The target, an HAD-IA family hydrolase from Clostridia: MKTYDYILFDLDGTITDSKPGIVNCIKYALDRHGIAYTSAILDKMVGPPFRVSMKEFFGLELDQIEELIKDYRSVYSTGGWRACKVYDGVFDMLAALKNAGKRLAVATSKPIKFTSVMVEELGLKPYFDYVAGASSDASKEAKSDVIELALDNLGVKDKSKVLMVGDRLYDIVGAQETGVDCMAVLWGYGDKDEFEKYGADYIVETPADVVDFLLK

The starting design, a 66-residue minibinder: MRKGEFSEEELYELLMIVYYREEDFVFRYAGDPGSEYYDERDDIFQSLIKKLAKMLKEAKEEEEKQ

Predicted starting complex, target first:
């Protein structure tokens, strides 16, 4: 049975759920234009291009869609981007792994400037030995760059003891490029077809499954 | 379709690619409007969207004339 001592986590879609902040900003834009919506429609608008969803669900023309995007971005940039929550079961997972002596880090392509704010505000800081995010000038923003940064700062000598945990193809490819194994999680934004296509080493459904796998 | 030009279908796909990439950029960098990097990248995305949308509209109009 292969064992892992160093567990790296993506942030958005793995630890943090950005959907509430995005939905609130969409509501703001739609309300300003007097456009009626349902919760079901709003949920479907997270993921696909906003402009496509506006046309599909509301029949809007391009010029009106661009005004809605402007309204969305005005509130997203001022606060919406940090109005997120931690996925159910993730705090329990992080606590269990840390109590078992695992070394934990964040490895995200989100700029460190914003990552630090989110990690601090959500109470995540105590669980992580290191937080790796993209550089402000984007010179080191690839998933492989932030994985290597985390490995360096954790003092990793044996990459076979490292597991990258993420929810998208970028996590899988970044892990492959750096020579570490990848566990893809189904509770975020990606799906099983994507994970199998890109060759994730493991696929799990819940944060509890991650604990079961790592602490068996 | 004229040689060397994008078809209507190609323009549509290019516009979708730019839409996805622009929204990912906004998602990752939302806290930093006004920085040099953000403003330069945003200007490029908005220019691409405007140009591709215009080209797509023109391609649709030209096809209707034929």
């Amino acid at each position: 049975m292969k064992t892992y001592d160093y567990i790296l986590f993506d942030l958005d879609g793995t630890i943090t759920d950005s959907k509430p902040g995005i939905v609130n900003c969409i509501k703001y834009a739609l309300d300003r234009h007097g456009i009626a919506y349902t919760s079901a429609i709003l949920d479907k608008m997270v993921g696909p291009p906003f402009r496509v969803s506006m046309k599909e669900f509301f029949g809007l023309e391009l010029d009106q869609i661009e005004e809605l995007i402007k309204d969305y971005r005005s509130v997203y940039s001022t606060g919406g981007w940090r109005a997120c929550k931690v996925y159910d079961g993730v705090f329990d997972m992080l606590a269990a792994l840390k109590n078992a002596g695992k070394r934990l880090a964040v490895a995200t392509s989100k700029p460190i400037k914003f990552t630090s704010v989110m990690v601090e505000e959500l109470g995540l800081k105590p669980y992580f030995d290191y937080v790796a995010g993209a550089s402000s000038d984007a010179s080191k923003e690839a998933k492989s760059d932030v994985i290597e940064l985390a490995l360096d700062n954790l003092g990793v000598k044996d990459k076979s003891k490292v597991l990258m945990v993420g929810d998208r193809l970028y996590d899988i490819v970044g892990a492959q490029e750096t020579g570490v194994d990848c566990m893809a999680v189904l509770w975020g934004y990606g799906d099983k077809d994507e994970f199998e296509k890109y060759g994730a080493d493991y696929i799990v459904e819940t944060p509890a499954d991650v604990v079961d796998f790592l602490l068996k | 379709m004229r040689k060397g030009e994008f078809s209507e279908e190609e323009l549509y796909e290019l516009l979708m690619i730019v839409y996805y990439r622009e929204e990912d950029f906004v998602f990752r960098y939302a806290g930093d409007p006004g920085s040099e990097y953000y403003d330069e990248r945003d200007d490029i995305f908005q220019s691409l969207i405007k140009k591709l949308a215009k080209m797509l509209k023109e391609a649709k109009e030209e096809e209707e004339k034929q």

The site on the target combined a loop carrying P48 and P49, nonpolar side chains such as I22, Y76, W81 and F114, the basic residues R51, R73 and K113, and the acidic E141. The binder met it with two helices and their connecting loop. All structures and outcomes here were computed, and none was confirmed by experiment. Each step mutated the best binder so far, called the baseline.

Step 1, R28D/D32G, changed two residues that formed salt bridges: R28 in helix 1 with target E141, and D32 in the loop with target K113. Computed binding fell sharply. The binder could no longer be placed reliably, perhaps because both charge pairs were removed.

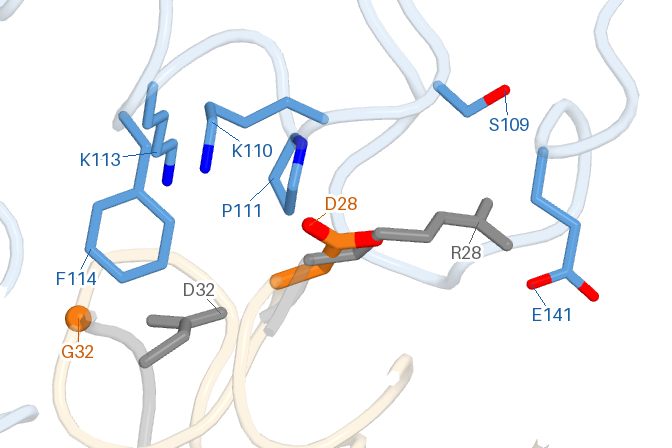
R28D/D32G near target K113 and E141, with old side chains gray, new ones orange and target residues blue. Here and below, any dashes link polar atoms that lie close in one sampled model; a bond that most other predictions lack is treated as absent in the text.

Step 2 made E23L/Y29N in helix 1. E23 lay against target P49 and F50, hydrogen-bonding to the F50 backbone, while Y29 touched target P111 and bonded to E141. The pair was predicted to impair binding severely. No dependable pose emerged; a leucine side chain cannot hydrogen-bond, and asparagine may have lacked tyrosine's reach.

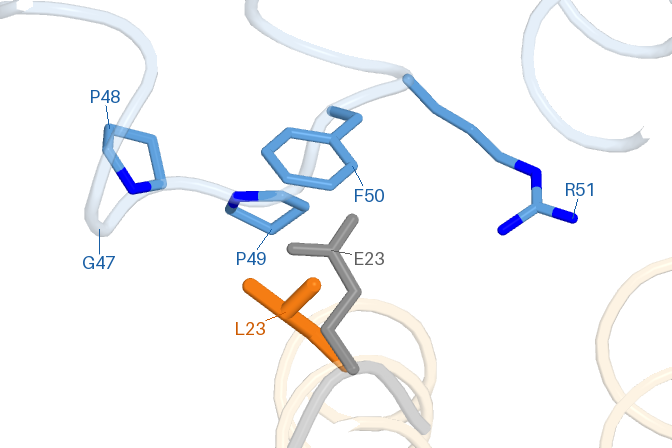
E23L beside target P48, P49 and F50.

In step 3, G31V/P33Q/Q46E altered two loop residues that grazed target S77 and a helix 2 residue that brushed target R51 and R73. Computed binding dropped steeply, and the binder's position became uncertain. Such light contacts did not explain this, though glycine and proline may have shaped the loop.

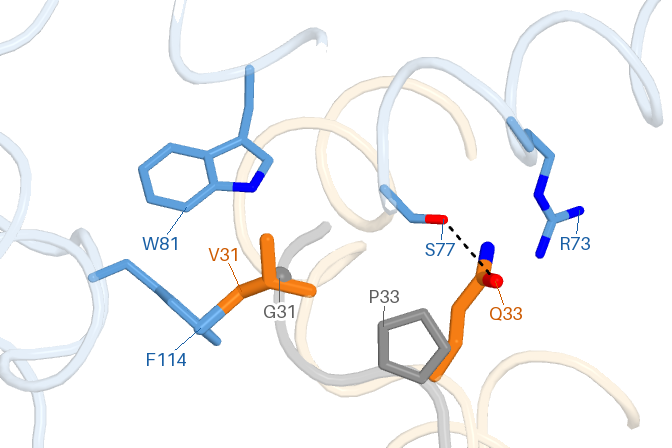
G31V/P33Q near target S77 and W81.

Step 4 was E22R/R28L/A53R. E22 in helix 1 paired with target R51 and R73, R28 paired with target E141, and A53 in helix 2 just reached target L62. A large loss of predicted binding followed, with no trustworthy pose. Placing arginine beside two arginines was a plausible cause, although not an isolated one.

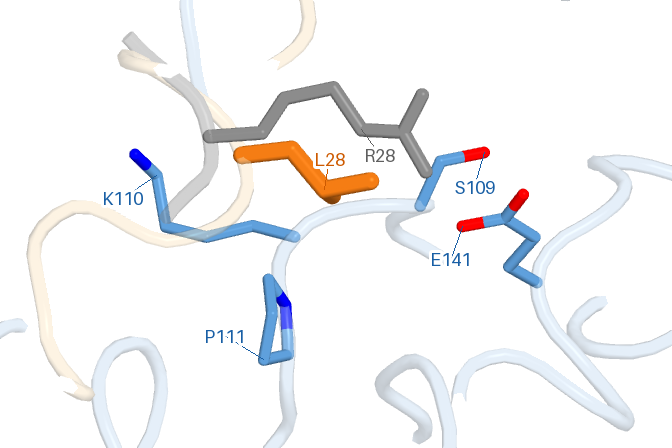
R28L laid onto the baseline pose, near target S109 and E141.

Step 5, E23L/Y29E, revisited the residues bonded to target F50 and E141. Computed binding again went far down, leaving the complex poorly defined. Besides the loss of the polar group at position 23, the new glutamate may have been repelled by target E141.

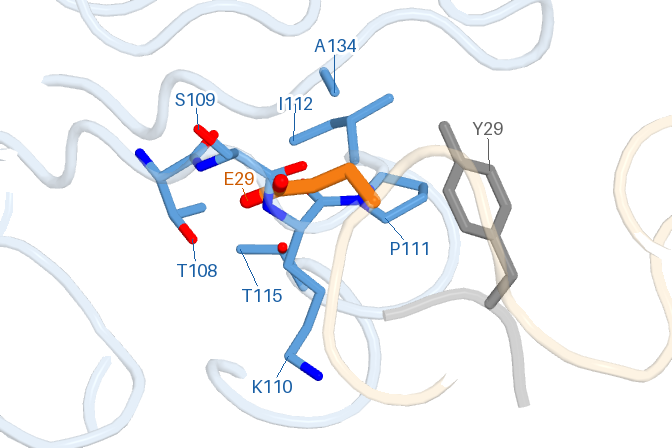
Y29E laid onto the baseline pose, near target K110 and P111.

Step 6, Y20L/E22D, shortened the helix 1 tyrosine covering target P48 and P49 and the glutamate bridging target R51 and R73. This was predicted to impair binding. D22 kept both salt bridges, whereas L20 reached only P49, suggesting that the flat ring suited the prolines better.

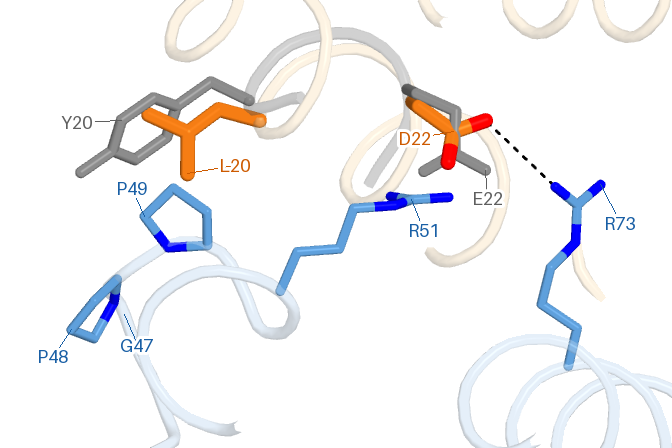
Y20L/E22D with target P48, P49, R51 and R73.

Step 7 introduced E23I/I49E. E23 bonded to the target F50 backbone, and I49 in helix 2 skimmed target R51 and E66. Predicted binding was much weaker, and no clear pose was found. Isoleucine, like leucine, offered no side-chain hydrogen bond, though the added charge at 49 could also have mattered.

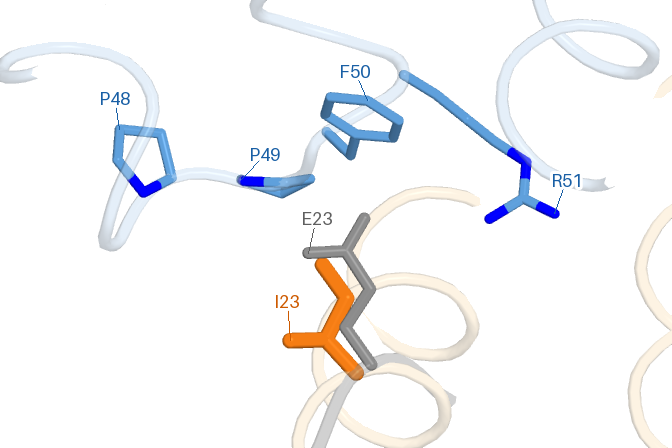
E23I laid onto the baseline pose, beside target P49 and F50.

Step 8 put G31F/D32W into the loop, where G31 lay near target S77 and D32 met target K113 and F114. Computed binding suffered heavily. With no reliable placement to inspect, crowding and the lost salt bridge both remained possible reasons.

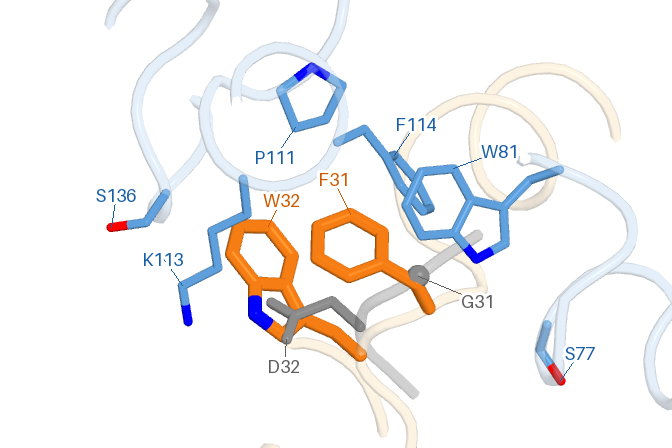
G31F/D32W near target S77, W81, K113 and F114.

Step 9, E23Q/R28Q, neutralized the residues contacting the target F50 backbone and E141. The mutations were predicted to improve binding, and this design replaced the start as the baseline. Q23 hydrogen-bonded to the backbone of both target P48 and F50, and Q28 to that of target S109. Binder F27 also traded target D12 and S18 for Y76. An amide both donates and accepts hydrogen bonds, which probably suited the exposed backbone, but neither mutation was tested alone.

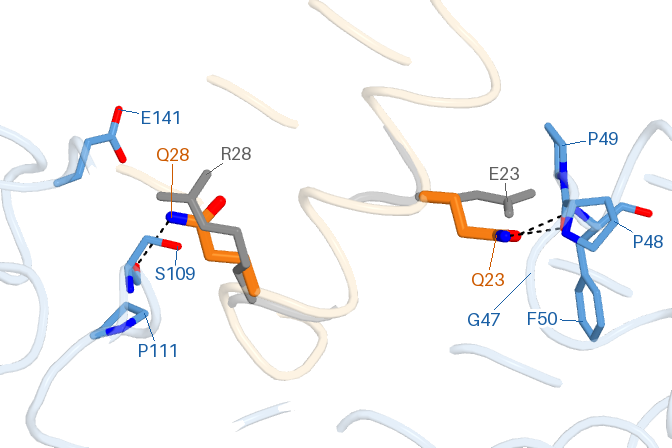
E23Q/R28Q with target P48, F50, S109 and E141.

Step 10 combined E22S/A30E/A53I. E22 held target R51 and R73, A30 in the loop rested against target W81 and F114, and A53 grazed target L62. Computed binding plunged, and the pose was unresolved. Serine gave up the charge pairing, and glutamate may have fitted poorly between the aromatic rings.

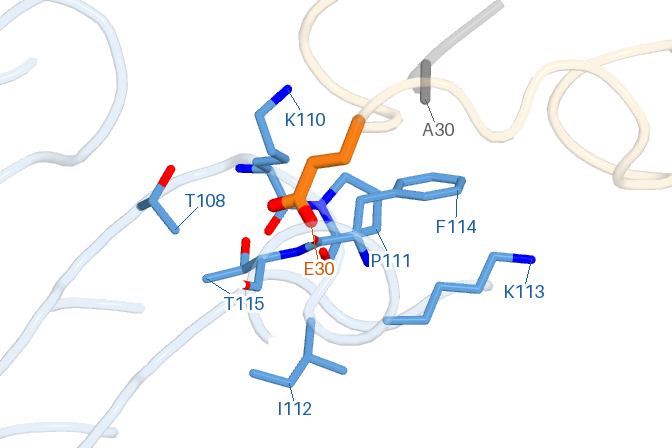
A30E laid onto the baseline pose, near target P111 and F114.

In step 11, M16K/E22G/Q28N changed helix 1 residues that touched target V52, the two arginines and the S109 backbone, respectively. The set was predicted to impair binding greatly. No credible pose remained to separate the causes, but glycine lacks the acidic group and tends to destabilize helices.

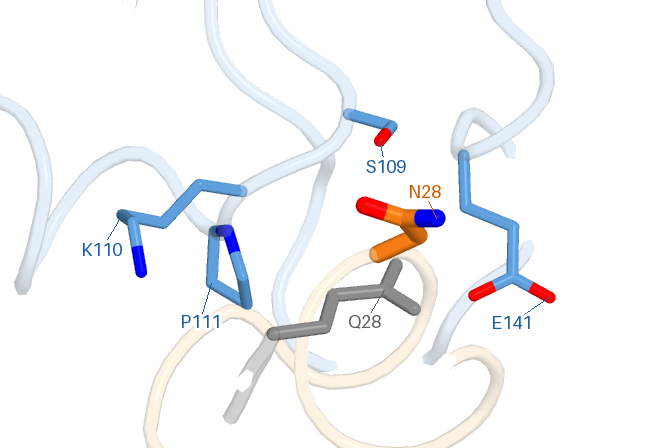
Q28N laid onto the baseline pose, near target S109 and K110.

Step 12, Y20D/Q28D, placed acids where the binder had covered target P48 and P49 and bonded to S109. Computed binding went down. D20 retained only target P49, and binder V26 lost target Y76. D28 touched target K110 but gave up its hydrogen bond and sat close to target D12, where like charges probably repelled.

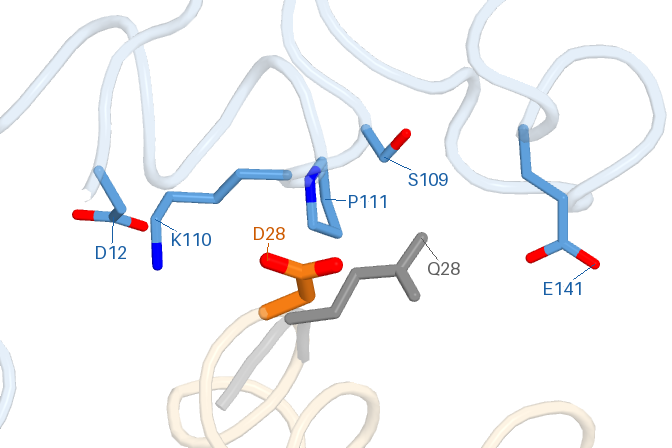
Q28D with target D12, S109 and K110.

Step 13 was Y29R/Q46I. Y29 engaged target P111 and E141, while Q46 lightly contacted target R51, E66 and R73. Predicted binding declined sharply, with no settled pose. Arginine might have paired with target E141, so the result hinted that the ring mattered, although Q46I could have contributed.

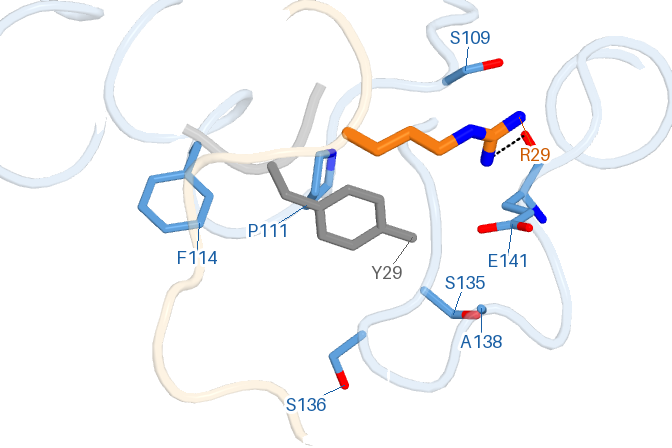
Y29R near target P111, F114 and E141.

Step 14 made V26F/F27H in helix 1. V26 lay against target R73 and Y76; F27 touched target I22, Y72 and Y76, with a backbone hydrogen bond to K110. Computed binding went up, and both mutations joined the baseline. The new residues kept those contacts and H27 added a hydrogen bond to target Y72, although binder Y38 and D42 lost their links to target R73. The larger surface at 26 and the polar ring at 27 may together have outweighed that cost.

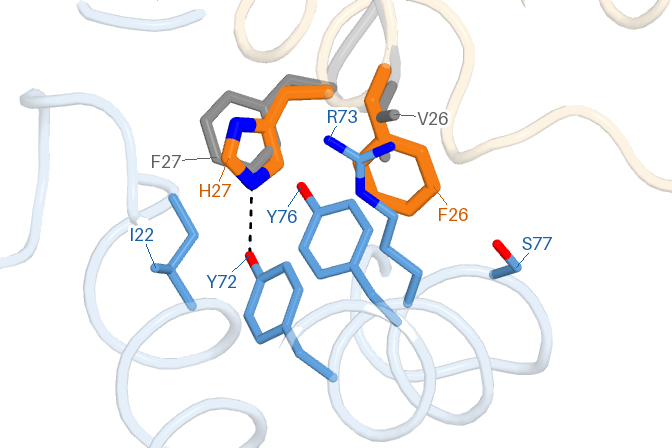
V26F/F27H with target I22, Y72, R73 and Y76.

Step 15 introduced Y19L/E22D/A53Y. Y19 in helix 1 covered target P49, R51 and V52, E22 bridged target R51 and R73, and A53 had no lasting contact. The combination was predicted to improve binding and was kept. L19 still touched target P49 and R51, D22 preserved both bridges, and Y53 reached target R51 and L62. Binder I49 also settled against target R51, and binder D42 regained target R73. Closer engagement of helix 2 was a likely reason, though no single mutation could be credited.

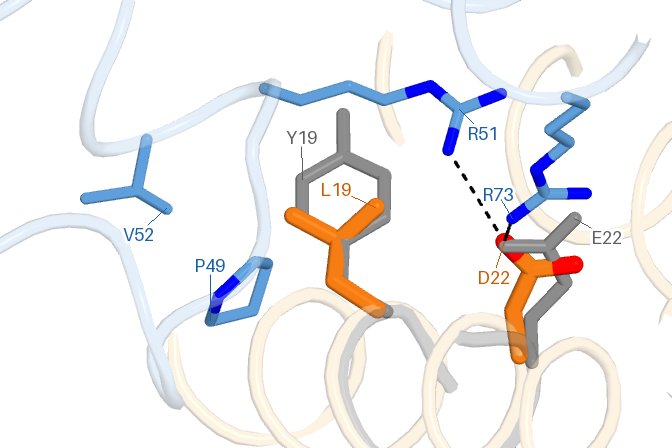
Y19L/E22D with target P49, R51, V52 and R73.

The best design carried Y19L/E22D/E23Q/V26F/F27H/R28Q/A53Y, with a confidently modelled interface and far better predicted binding than the start: MRKGEFSEEELYELLMIVLYRDQDFFHQYAGDPGSEYYDERDDIFQSLIKKLYKMLKEAKEEEEKQ

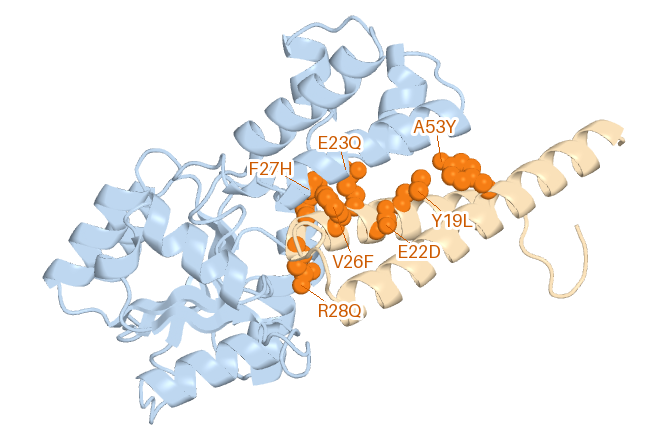
The final complex, with the target pale blue, the binder pale orange and side chains that differ from the start as orange spheres.

For this target, the predictions favored an interface carried by binder helix 1: an acid at 22 for target R51 and R73, glutamines at 23 and 28 for the target backbone, tyrosines at 20 and 29 against target prolines, and phenylalanine at 26 with histidine at 27 beside target Y72 and Y76. Support came from the original loop, with its small A30 and acidic D32, and from leucine at 19 and tyrosine at 53 around target R51. The predictions disfavored designs that removed the acid at 22, put a nonpolar side chain at 23 or an acid at 28, replaced Y20 or Y29, or added bulk to the loop. Because mutations always came in groups, each single-position preference remained an inference.